Mutating a minibinder against a Zixibacteria sorting domain protein

The target is the secretion system C-terminal sorting domain-containing protein from candidate division Zixibacteria bacterium CG_4_9_14_3_um_filter_46_8.

Target sequence: MKVANTSRPATEVIAERNGIIPSQFGLADAHPNPFNAQTNITFGMPTAGNVNLDIFNLMGQKVATLVNGNMEAGQHTVTWDAANFSSGIYFYKLTAGENTVTKRMALLK

Starting binder sequence: DELSEEEREERDALLQAIGMAVENAEENGLSRDELREALEEIREEYSLKMFRQALERVKEMAAKQTDDMADFLLTIIAALEDFLAENQ

Co-folded model of the target and the binder:
Amino acid sequence: MKVANTSRPATEVIAERNGIIPSQFGLADAHPNPFNAQTNITFGMPTAGNVNLDIFNLMGQKVATLVNGNMEAGQHTVTWDAANFSSGIYFYKLTAGENTVTKRMALLK
Amino acid sequence: DELSEEEREERDALLQAIGMAVENAEENGLSRDELREALEEIREEYSLKMFRQALERVKEMAAKQTDDMADFLLTIIAALEDFLAENQ
């Protein structure tokens, strides 16, 4: 179990409704996963702030940035179009201030 | 040096295959025997020398990472060490 300034894994059920403010900073499992070409990544912001959502390959190289900037409080969903990437394991990392959450997903073409 | 460009590409392809096998095992709750079977299938296409090169590479990668990325790489290391101990 990791001990960091975020004490929970990003396992929250993501509400798809407008106006829901999550009580905790969180990163949901990508859907679909595994995925063929595209997947959706949802994260929660309990308060507005600057956030990065970056994609890394298994080798640790950053291969994409999906979000970089100020985001409002609420739930946010972004799509990663990985049609031009190779099958493999990828990590998606959400960083907001001192909070960091990383999850992994599998691209199966 | 130790590896040609072609050998490095082969090593990295092997690491991807092993990573996919480990991820599948974790996602689906596979036993250690089931994971070993998956690694044996991969072994049909790669030499044990290449498996040892992949282990060395992933150790280098894990030393450079933190958090959940490092945790996954450490899982790959453990799986490879177990596999190699049984094969030599």
């Amino acid at each position: 179990m990791k001990v960091a300034n975020t004490s929970r894994p990003a396992t929250e059920v993501i509400a798809e409704r407008n106006g829901i403010i999550p009580s905790q900073f969180g990163l949901a499992d990508a859907h679909p996963n595994p995925f063929n070409a595209q997947t959706n990544i949802t994260f929660g912001m309990p308060t507005a702030g600057n956030v990065n959502l970056d994609i890394f390959n298994l080798m640790g190289q950053k291969v994409a940035t999906l979000v970089n900037g100020n985001m409002e409080a609420g739930q946010h969903t972004v799509t990663w179009d990985a049609a031009n990437f190779s099958s493999g394991i990828y990590f998606y990392k959400l960083t907001a201030g001192e909070n960091t959450v990383t999850k992994r997903m599998a691209l199966l073409k | 040096d130790e590896l040609s460009e072609e050998e490095r590409e082969e090593r990295d392809a092997l690491l991807q295959a092993i990573g996919m096998a480990v991820e599948n095992a974790e996602e689906n709750g596979l036993s250690r025997d089931e994971l070993r079977e998956a690694l044996e299938e991969i072994r049909e296409e790669y030499s044990l020398k290449m498996f040892r090169q992949a282990l060395e590479r992933v150790k280098e990668m894990a030393a450079k990472q933190t958090d959940d990325m490092a945790d996954f790489l450490l899982t790959i290391i453990a799986a490879l060490e177990d596999f190699l101990a049984e094969n030599q």

All structures and outcomes here are computed predictions, not laboratory measurements.

Step 1. Binder M20 rests against target G88, I89, A106 and L108, and binder L73 against target L58. Is a colleague right that M20K+L73N binds more poorly than the starting sequence? Yes, predicted binding is far weaker. No reliable bound arrangement emerges, probably because a charged and a polar side chain now face nonpolar surface. The start remains the parent sequence, which changes only when a step improves on it.

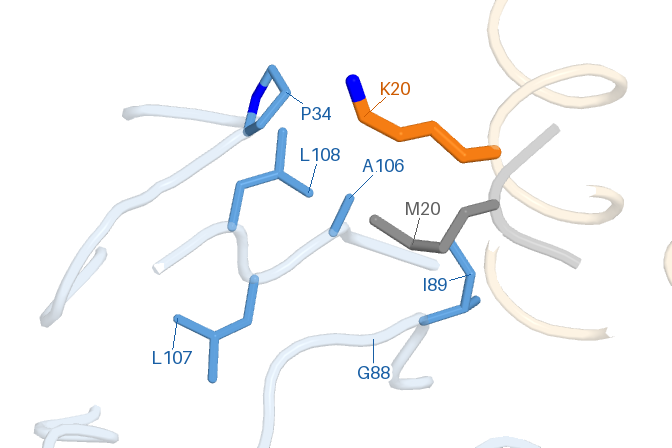
M20K is shown with the old side chain gray, the new one orange and target residues, including I89, A106 and L108, blue. The close-ups each come from a single predicted structure, whose polar contacts are dashed; a bond that most other predictions lack is treated as absent in the text.

Step 2. Binder D67 forms a salt bridge with target K93, while binder F72 lies against target L58, I89, F91 and R104. In which direction does D67K+F72M push binding? Sharply downward in the prediction, and the binder cannot be placed with confidence. The new lysine may repel target K93, and methionine lacks the ring's broad face.

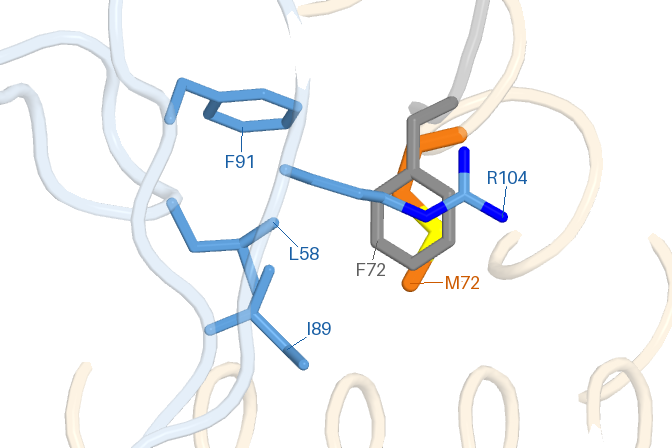
F72M is shown among target L58, I89, F91 and R104.

Step 3. With D67N+F72Y at that same salt bridge and ring, would the binder lose its grip? Yes, its modelled grip loosens greatly. Tyrosine keeps the ring's neighbours, but asparagine only grazes target T102, and binder D68 loses its contact there. The missing salt bridge or a poorly accommodated hydroxyl could be responsible.

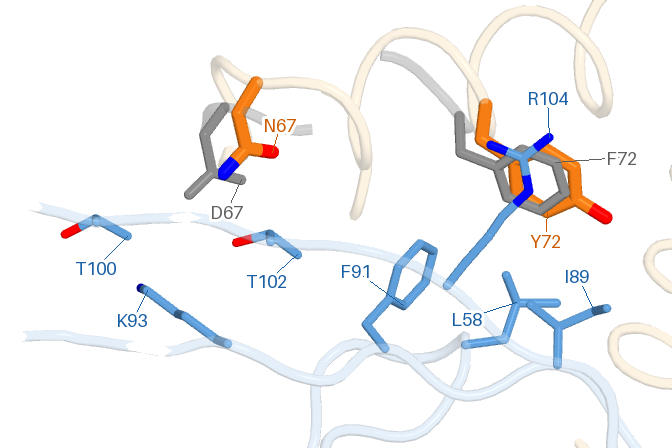
D67N+F72Y is shown with target L58, I89, F91, K93, T102 and R104.

Step 4. Binder G19, in helix 1, just brushes target I89, and binder M61, in helix 3, meets target L58 and M59. Is it true that G19D+M61E weakens binding? Yes, predicted binding falls steeply, with no dependable model of the complex. Both mutations bring acids toward hydrophobic residues, where shedding water is likely to be costly.

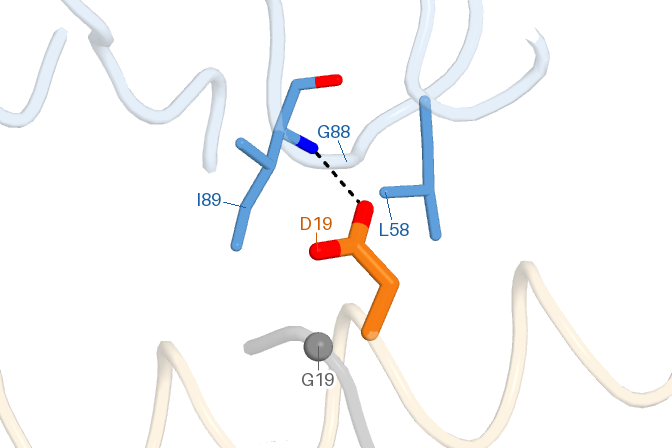
G19D is shown near target L58, G88 and I89.

Step 5. Binder Q16 touches target L58 and hydrogen bonds to the backbone of target I89, while binder D71 has no lasting contact. Which way does Q16L+D71M move binding? Downward, as computed. Leucine only skims the surface, methionine finds no steady partner, and the salt bridge to target K93 disappears. Leucine's inability to make that side-chain hydrogen bond is a plausible cause.

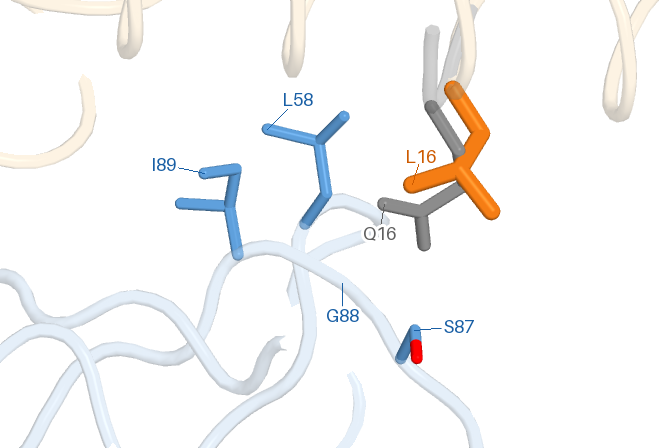
Q16L is shown beside target L58, S87, G88 and I89.

Step 6. Binder M20 covers target G88, I89, A106 and L108, whereas binder D33, in helix 2, is outside the interface. Would M20L+D33E loosen the grip? No, the predicted grip tightens, and this becomes the parent sequence. Binder L20 trades target A106 for S87, and binder I76 reaches target L58. Binder D67 now hydrogen bonds to target T102 instead of pairing with K93, and binder D68 pairs with target R104. Since binder E33 stays out of contact, leucine's fit is the likelier explanation, though it is not tested alone.

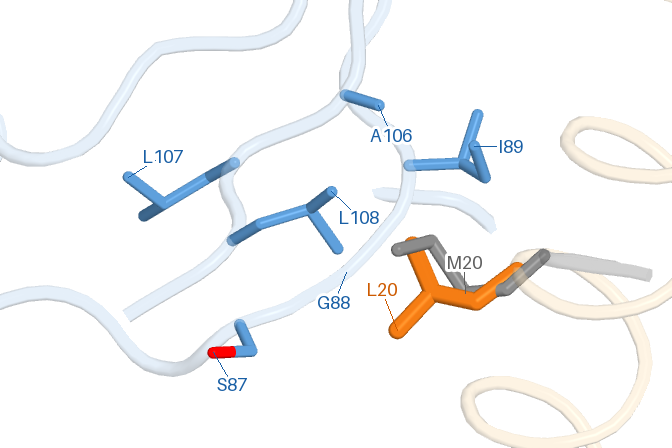
M20L is shown against target S87, G88, I89, A106 and L108.

Step 7. Binder E23 touches target I89 and forms a salt bridge with target R104, while binder E40 has no steady partner. Is a colleague right to expect poorer binding from E23H+E40D? No, predicted binding is comparable, and the parent sequence stays. Histidine touches both target residues and hydrogen bonds to the arginine, perhaps offsetting the salt bridges lost from binder positions 23 and 68.

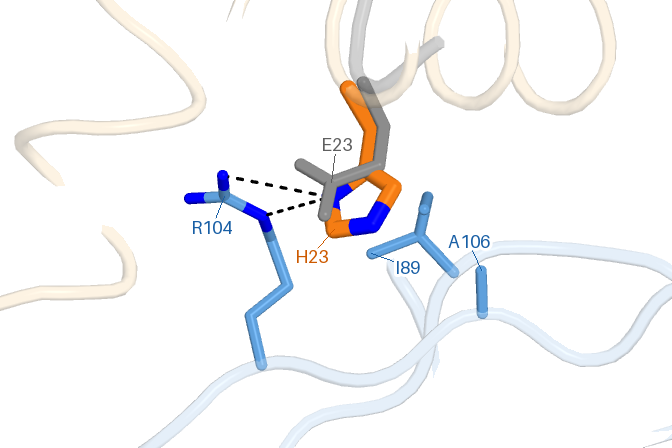
E23H is shown with target I89, R104 and A106.

Step 8. Binder E23 and F72 both contact target I89 and R104, and the ring also meets target L58 and F91. Where does E23I+F72W send binding? Downward, in the model. Isoleucine lies against target I89 and A106 but cannot form a salt bridge, and neither binder W72 nor L73 holds target L58. Lost charge pairing and a bulkier ring may both contribute.

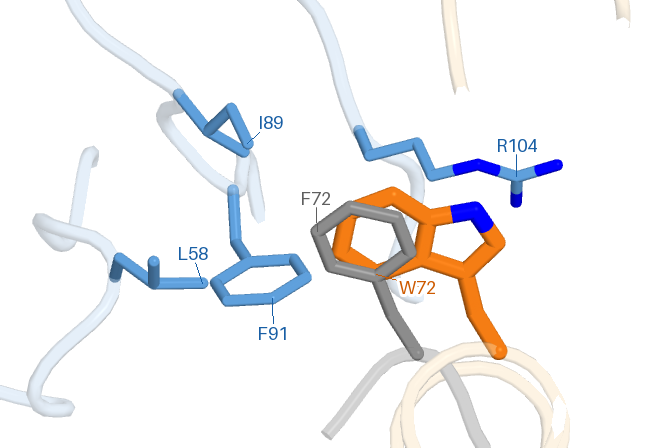
F72W is shown among target L58, I89, F91 and R104.

Step 9. Binder D12 leans on target M59, and binder D67, in a loop, hydrogen bonds to target T102. Would D12G+D67Q cost the binder its hold? Yes, its predicted hold is much weaker. The binder shifts, glycine hardly reaches target M59, and glutamine makes no stable contact. Glycine may also destabilize helix 1.

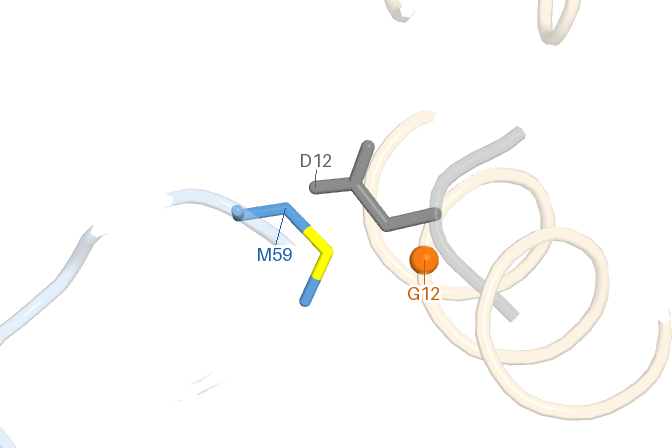
D12G is shown beside target M59.

Step 10. Binder D67 bonds to target T102, and binder F72 spans target L58, I89, F91 and R104. Does D67S+F72L bind more poorly than the parent sequence? Yes, far more poorly by prediction, with no trustworthy placement. Both replacements are smaller and may fall short of their partners.

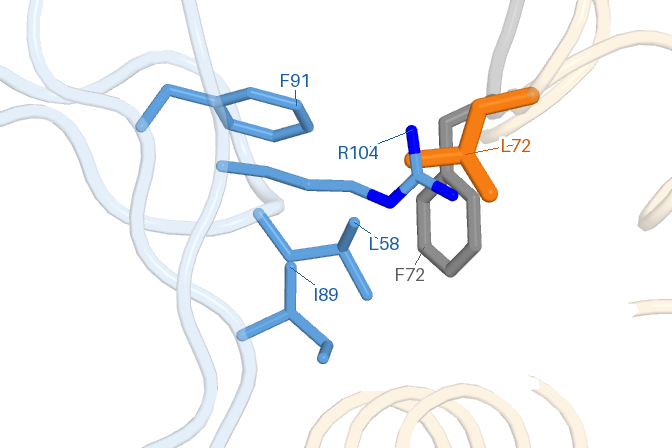
F72L, laid onto the parent sequence's pose, is shown with target L58, I89, F91 and R104.

Step 11. Binder Q16 bonds to the backbone of target I89, and binder L20 covers target S87, G88, I89 and L108. In which direction does Q16H+L20Q push binding? Steeply downward, as modelled. Histidine meets target L58 and M59 without the backbone bond, and glutamine retains only target G88. Helix 1 seems to lose both a polar and a hydrophobic anchor.

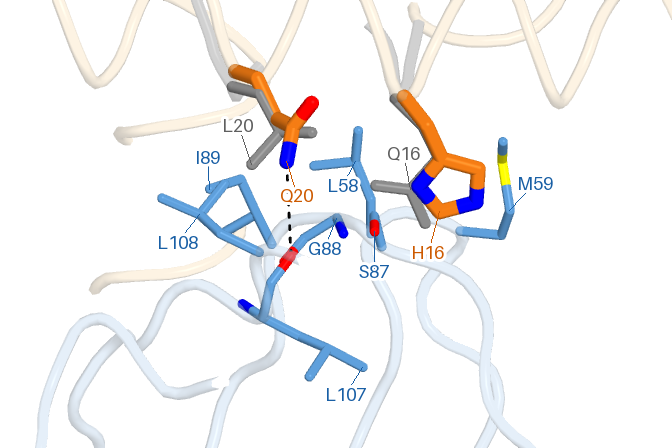
Q16H+L20Q is shown with target L58, M59, G88, I89 and L108.

Step 12. Binder L15 rests on target M59, next to binder Q16 and its backbone bond. Would L15Y+Q16L loosen the grip? Yes, the computed grip is far looser. Tyrosine touches target L58 and M59 and bonds to the former's backbone, but leucine makes only glancing contacts, and binder L73 and I76 leave target L58. The new hydrogen bond apparently cannot repay these losses.

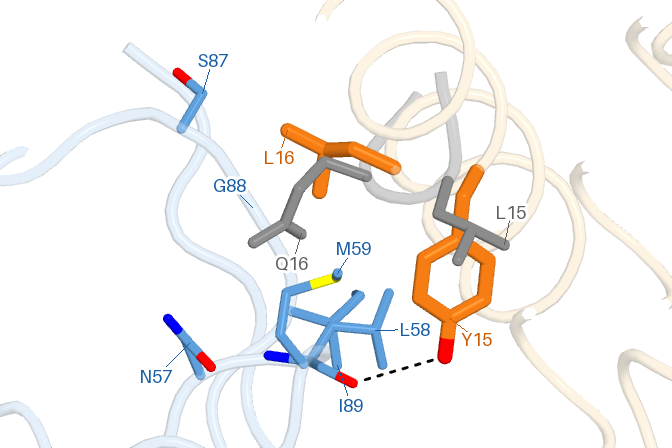
L15Y+Q16L is shown with target L58, M59, S87, G88 and I89.

Step 13. Binder E26 and D68 each form a salt bridge with target R104. Is it true that E26Q+D68Q weakens binding? No, predicted binding is about the same, and the parent sequence stays. Both glutamines hydrogen bond to that arginine, binder Q68 through the target backbone. Neutral polar contacts may be adequate substitutes here.

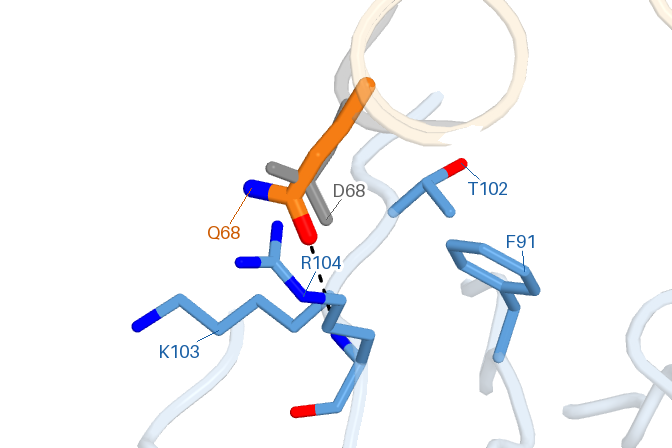
D68Q is shown near target F91, T102, K103 and R104.

Step 14. Binder D12 meets target M59, and binder F72 meets target L58, I89, F91 and R104. Which way does D12I+F72M move binding? Far downward in the prediction. Isoleucine keeps target M59, but methionine holds only target F91 and R104, suggesting that the ring's reach across to target L58 and I89 matters.

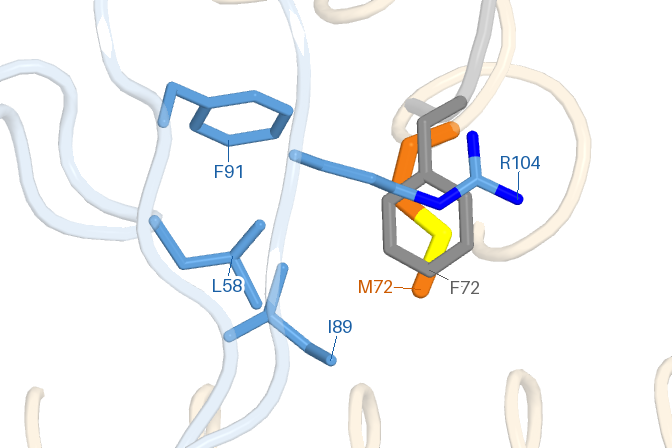
F72M is shown with target L58, I89, F91 and R104.

Step 15. Binder E26 pairs with target R104, and binder Q65, in a loop, brushes target G60. Would E26W+Q65R lose grip? Yes, the modelled grip loosens. Tryptophan lies against target R104, binder R65 finds no steady partner, and binder D67 and D68 lose their polar links. Those losses, or added positive charge near a basic surface, may explain it.

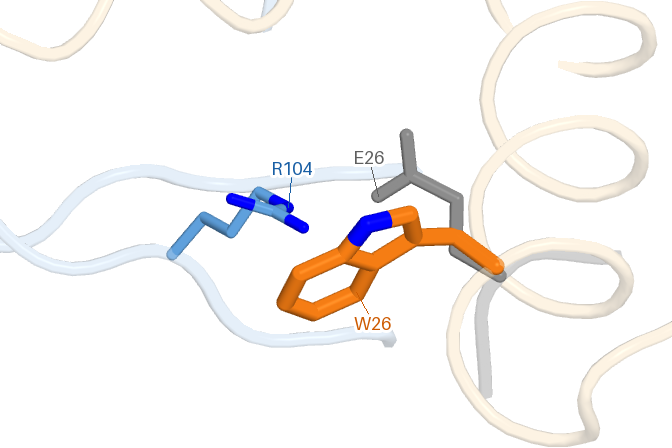
E26W is shown beside target R104.

Step 16. Binder M61 touches target M59, and binder Q65 grazes target G60. Is a colleague right that M61L+Q65F binds more poorly? No, predicted binding is comparable, so the pair is not carried forward. Leucine preserves the contact with target M59, and phenylalanine settles against target G60, which apparently adds little.

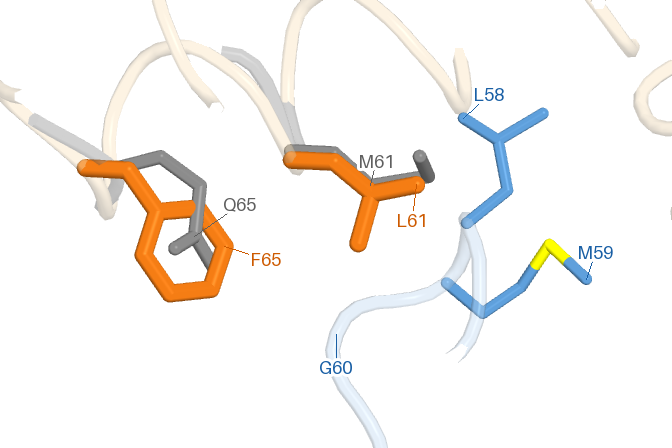
M61L+Q65F is shown with target L58, M59 and G60.

Step 17. Binder E23 and D68 both pair with target R104, and the former also touches target I89. Where does E23H+D68V send binding? Upward, as computed, making this the parent sequence. Histidine contacts target I89, R104 and A106 and hydrogen bonds to the arginine, while valine sits against target F91 and T102. Since the E23H variant in step 7 changed little, valine's nonpolar contact is the likelier source, although the two may cooperate.

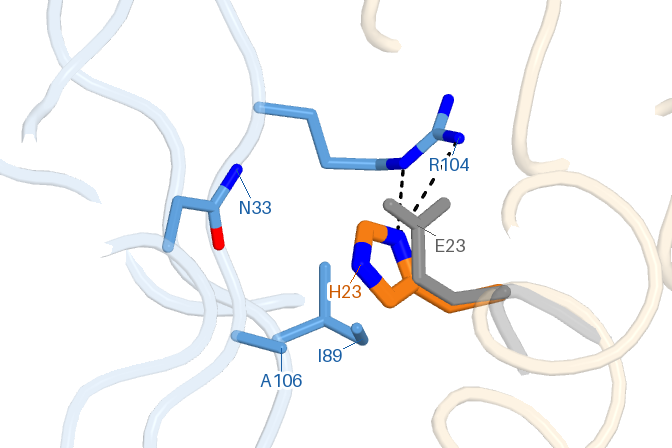
E23H is shown with target N33, I89, R104 and A106.

Step 18. In helix 4, binder M69 touches target F56 and F91, and binder F72 covers target L58, I89, F91 and R104. Would M69L+F72K loosen the grip? Yes, the predicted grip is far weaker, and no convincing complex forms. Lysine would bring a positive charge onto a hydrophobic patch beside an arginine, a likely penalty, though M69L may share the blame.

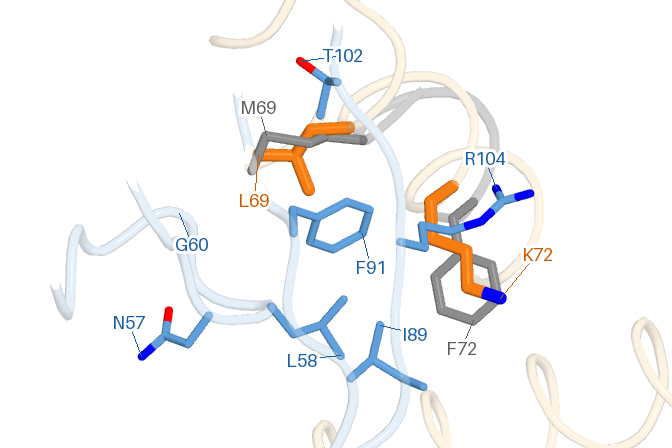
M69L+F72K is shown with target L58, I89, F91, T102 and R104.

Step 19. Binder H23 touches target I89, R104 and A106, and binder M61 now meets target L58 and M59. Is it true that H23D+M61L binds more poorly? No, it is predicted to bind more strongly, and both mutations are kept. Aspartate retains target I89 and restores a salt bridge to target R104, while leucine holds target M59. The M61L variant in step 16 changed little, which points toward aspartate. Charge alone seems insufficient, because glutamate and histidine fared alike in step 7, so the shorter side chain or the absence of binder D68 may matter.

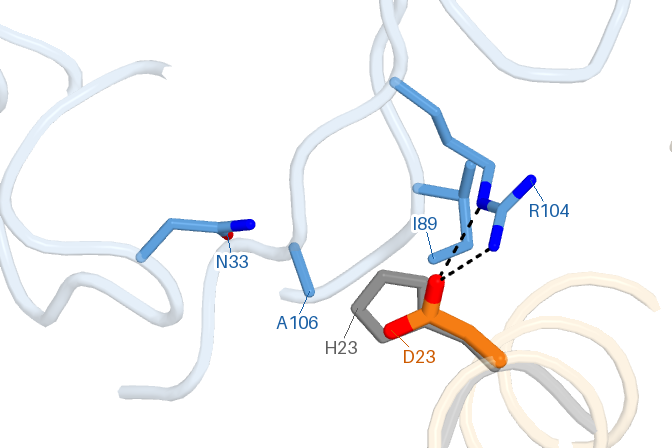
H23D is shown with target N33, I89, R104 and A106.

The best design carries M20L+E23D+D33E+M61L+D68V and is predicted to bind far better than the start, with a confidently modelled interface.

Final binder sequence: DELSEEEREERDALLQAIGLAVDNAEENGLSREELREALEEIREEYSLKMFRQALERVKELAAKQTDVMADFLLTIIAALEDFLAENQ

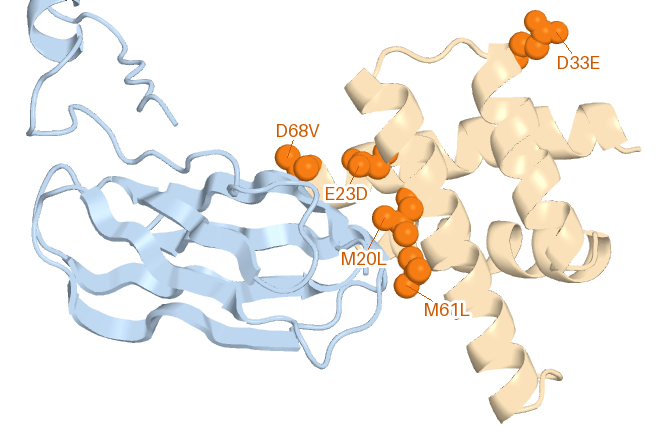
The final complex is shown with the target pale blue, the binder pale orange and the side chains that differ from the start as orange spheres.

What does this target want from a binder? Mutations came in pairs, so preferences at single positions are inferences. The predictions favor nonpolar cover for target L58, M59, I89 and F91, centred on phenylalanine at binder position 72: every variant with methionine, leucine, tyrosine, tryptophan or lysine there fared worse. Around it, they favor binder L20 and V68, with L15, L61, M69, L73 and I76 completing the hydrophobic face.

Among polar contacts, the predictions favor binder Q16 for the backbone of target I89, and binder D67 for target T102. Binder D23, E26 and E27 pair with target R104, although glutamine appears tolerable at binder position 26. They argue against putting charged or polar side chains into the hydrophobic face, replacing binder Q16 or D67, and accepting extra bulk at the expense of established polar bonds.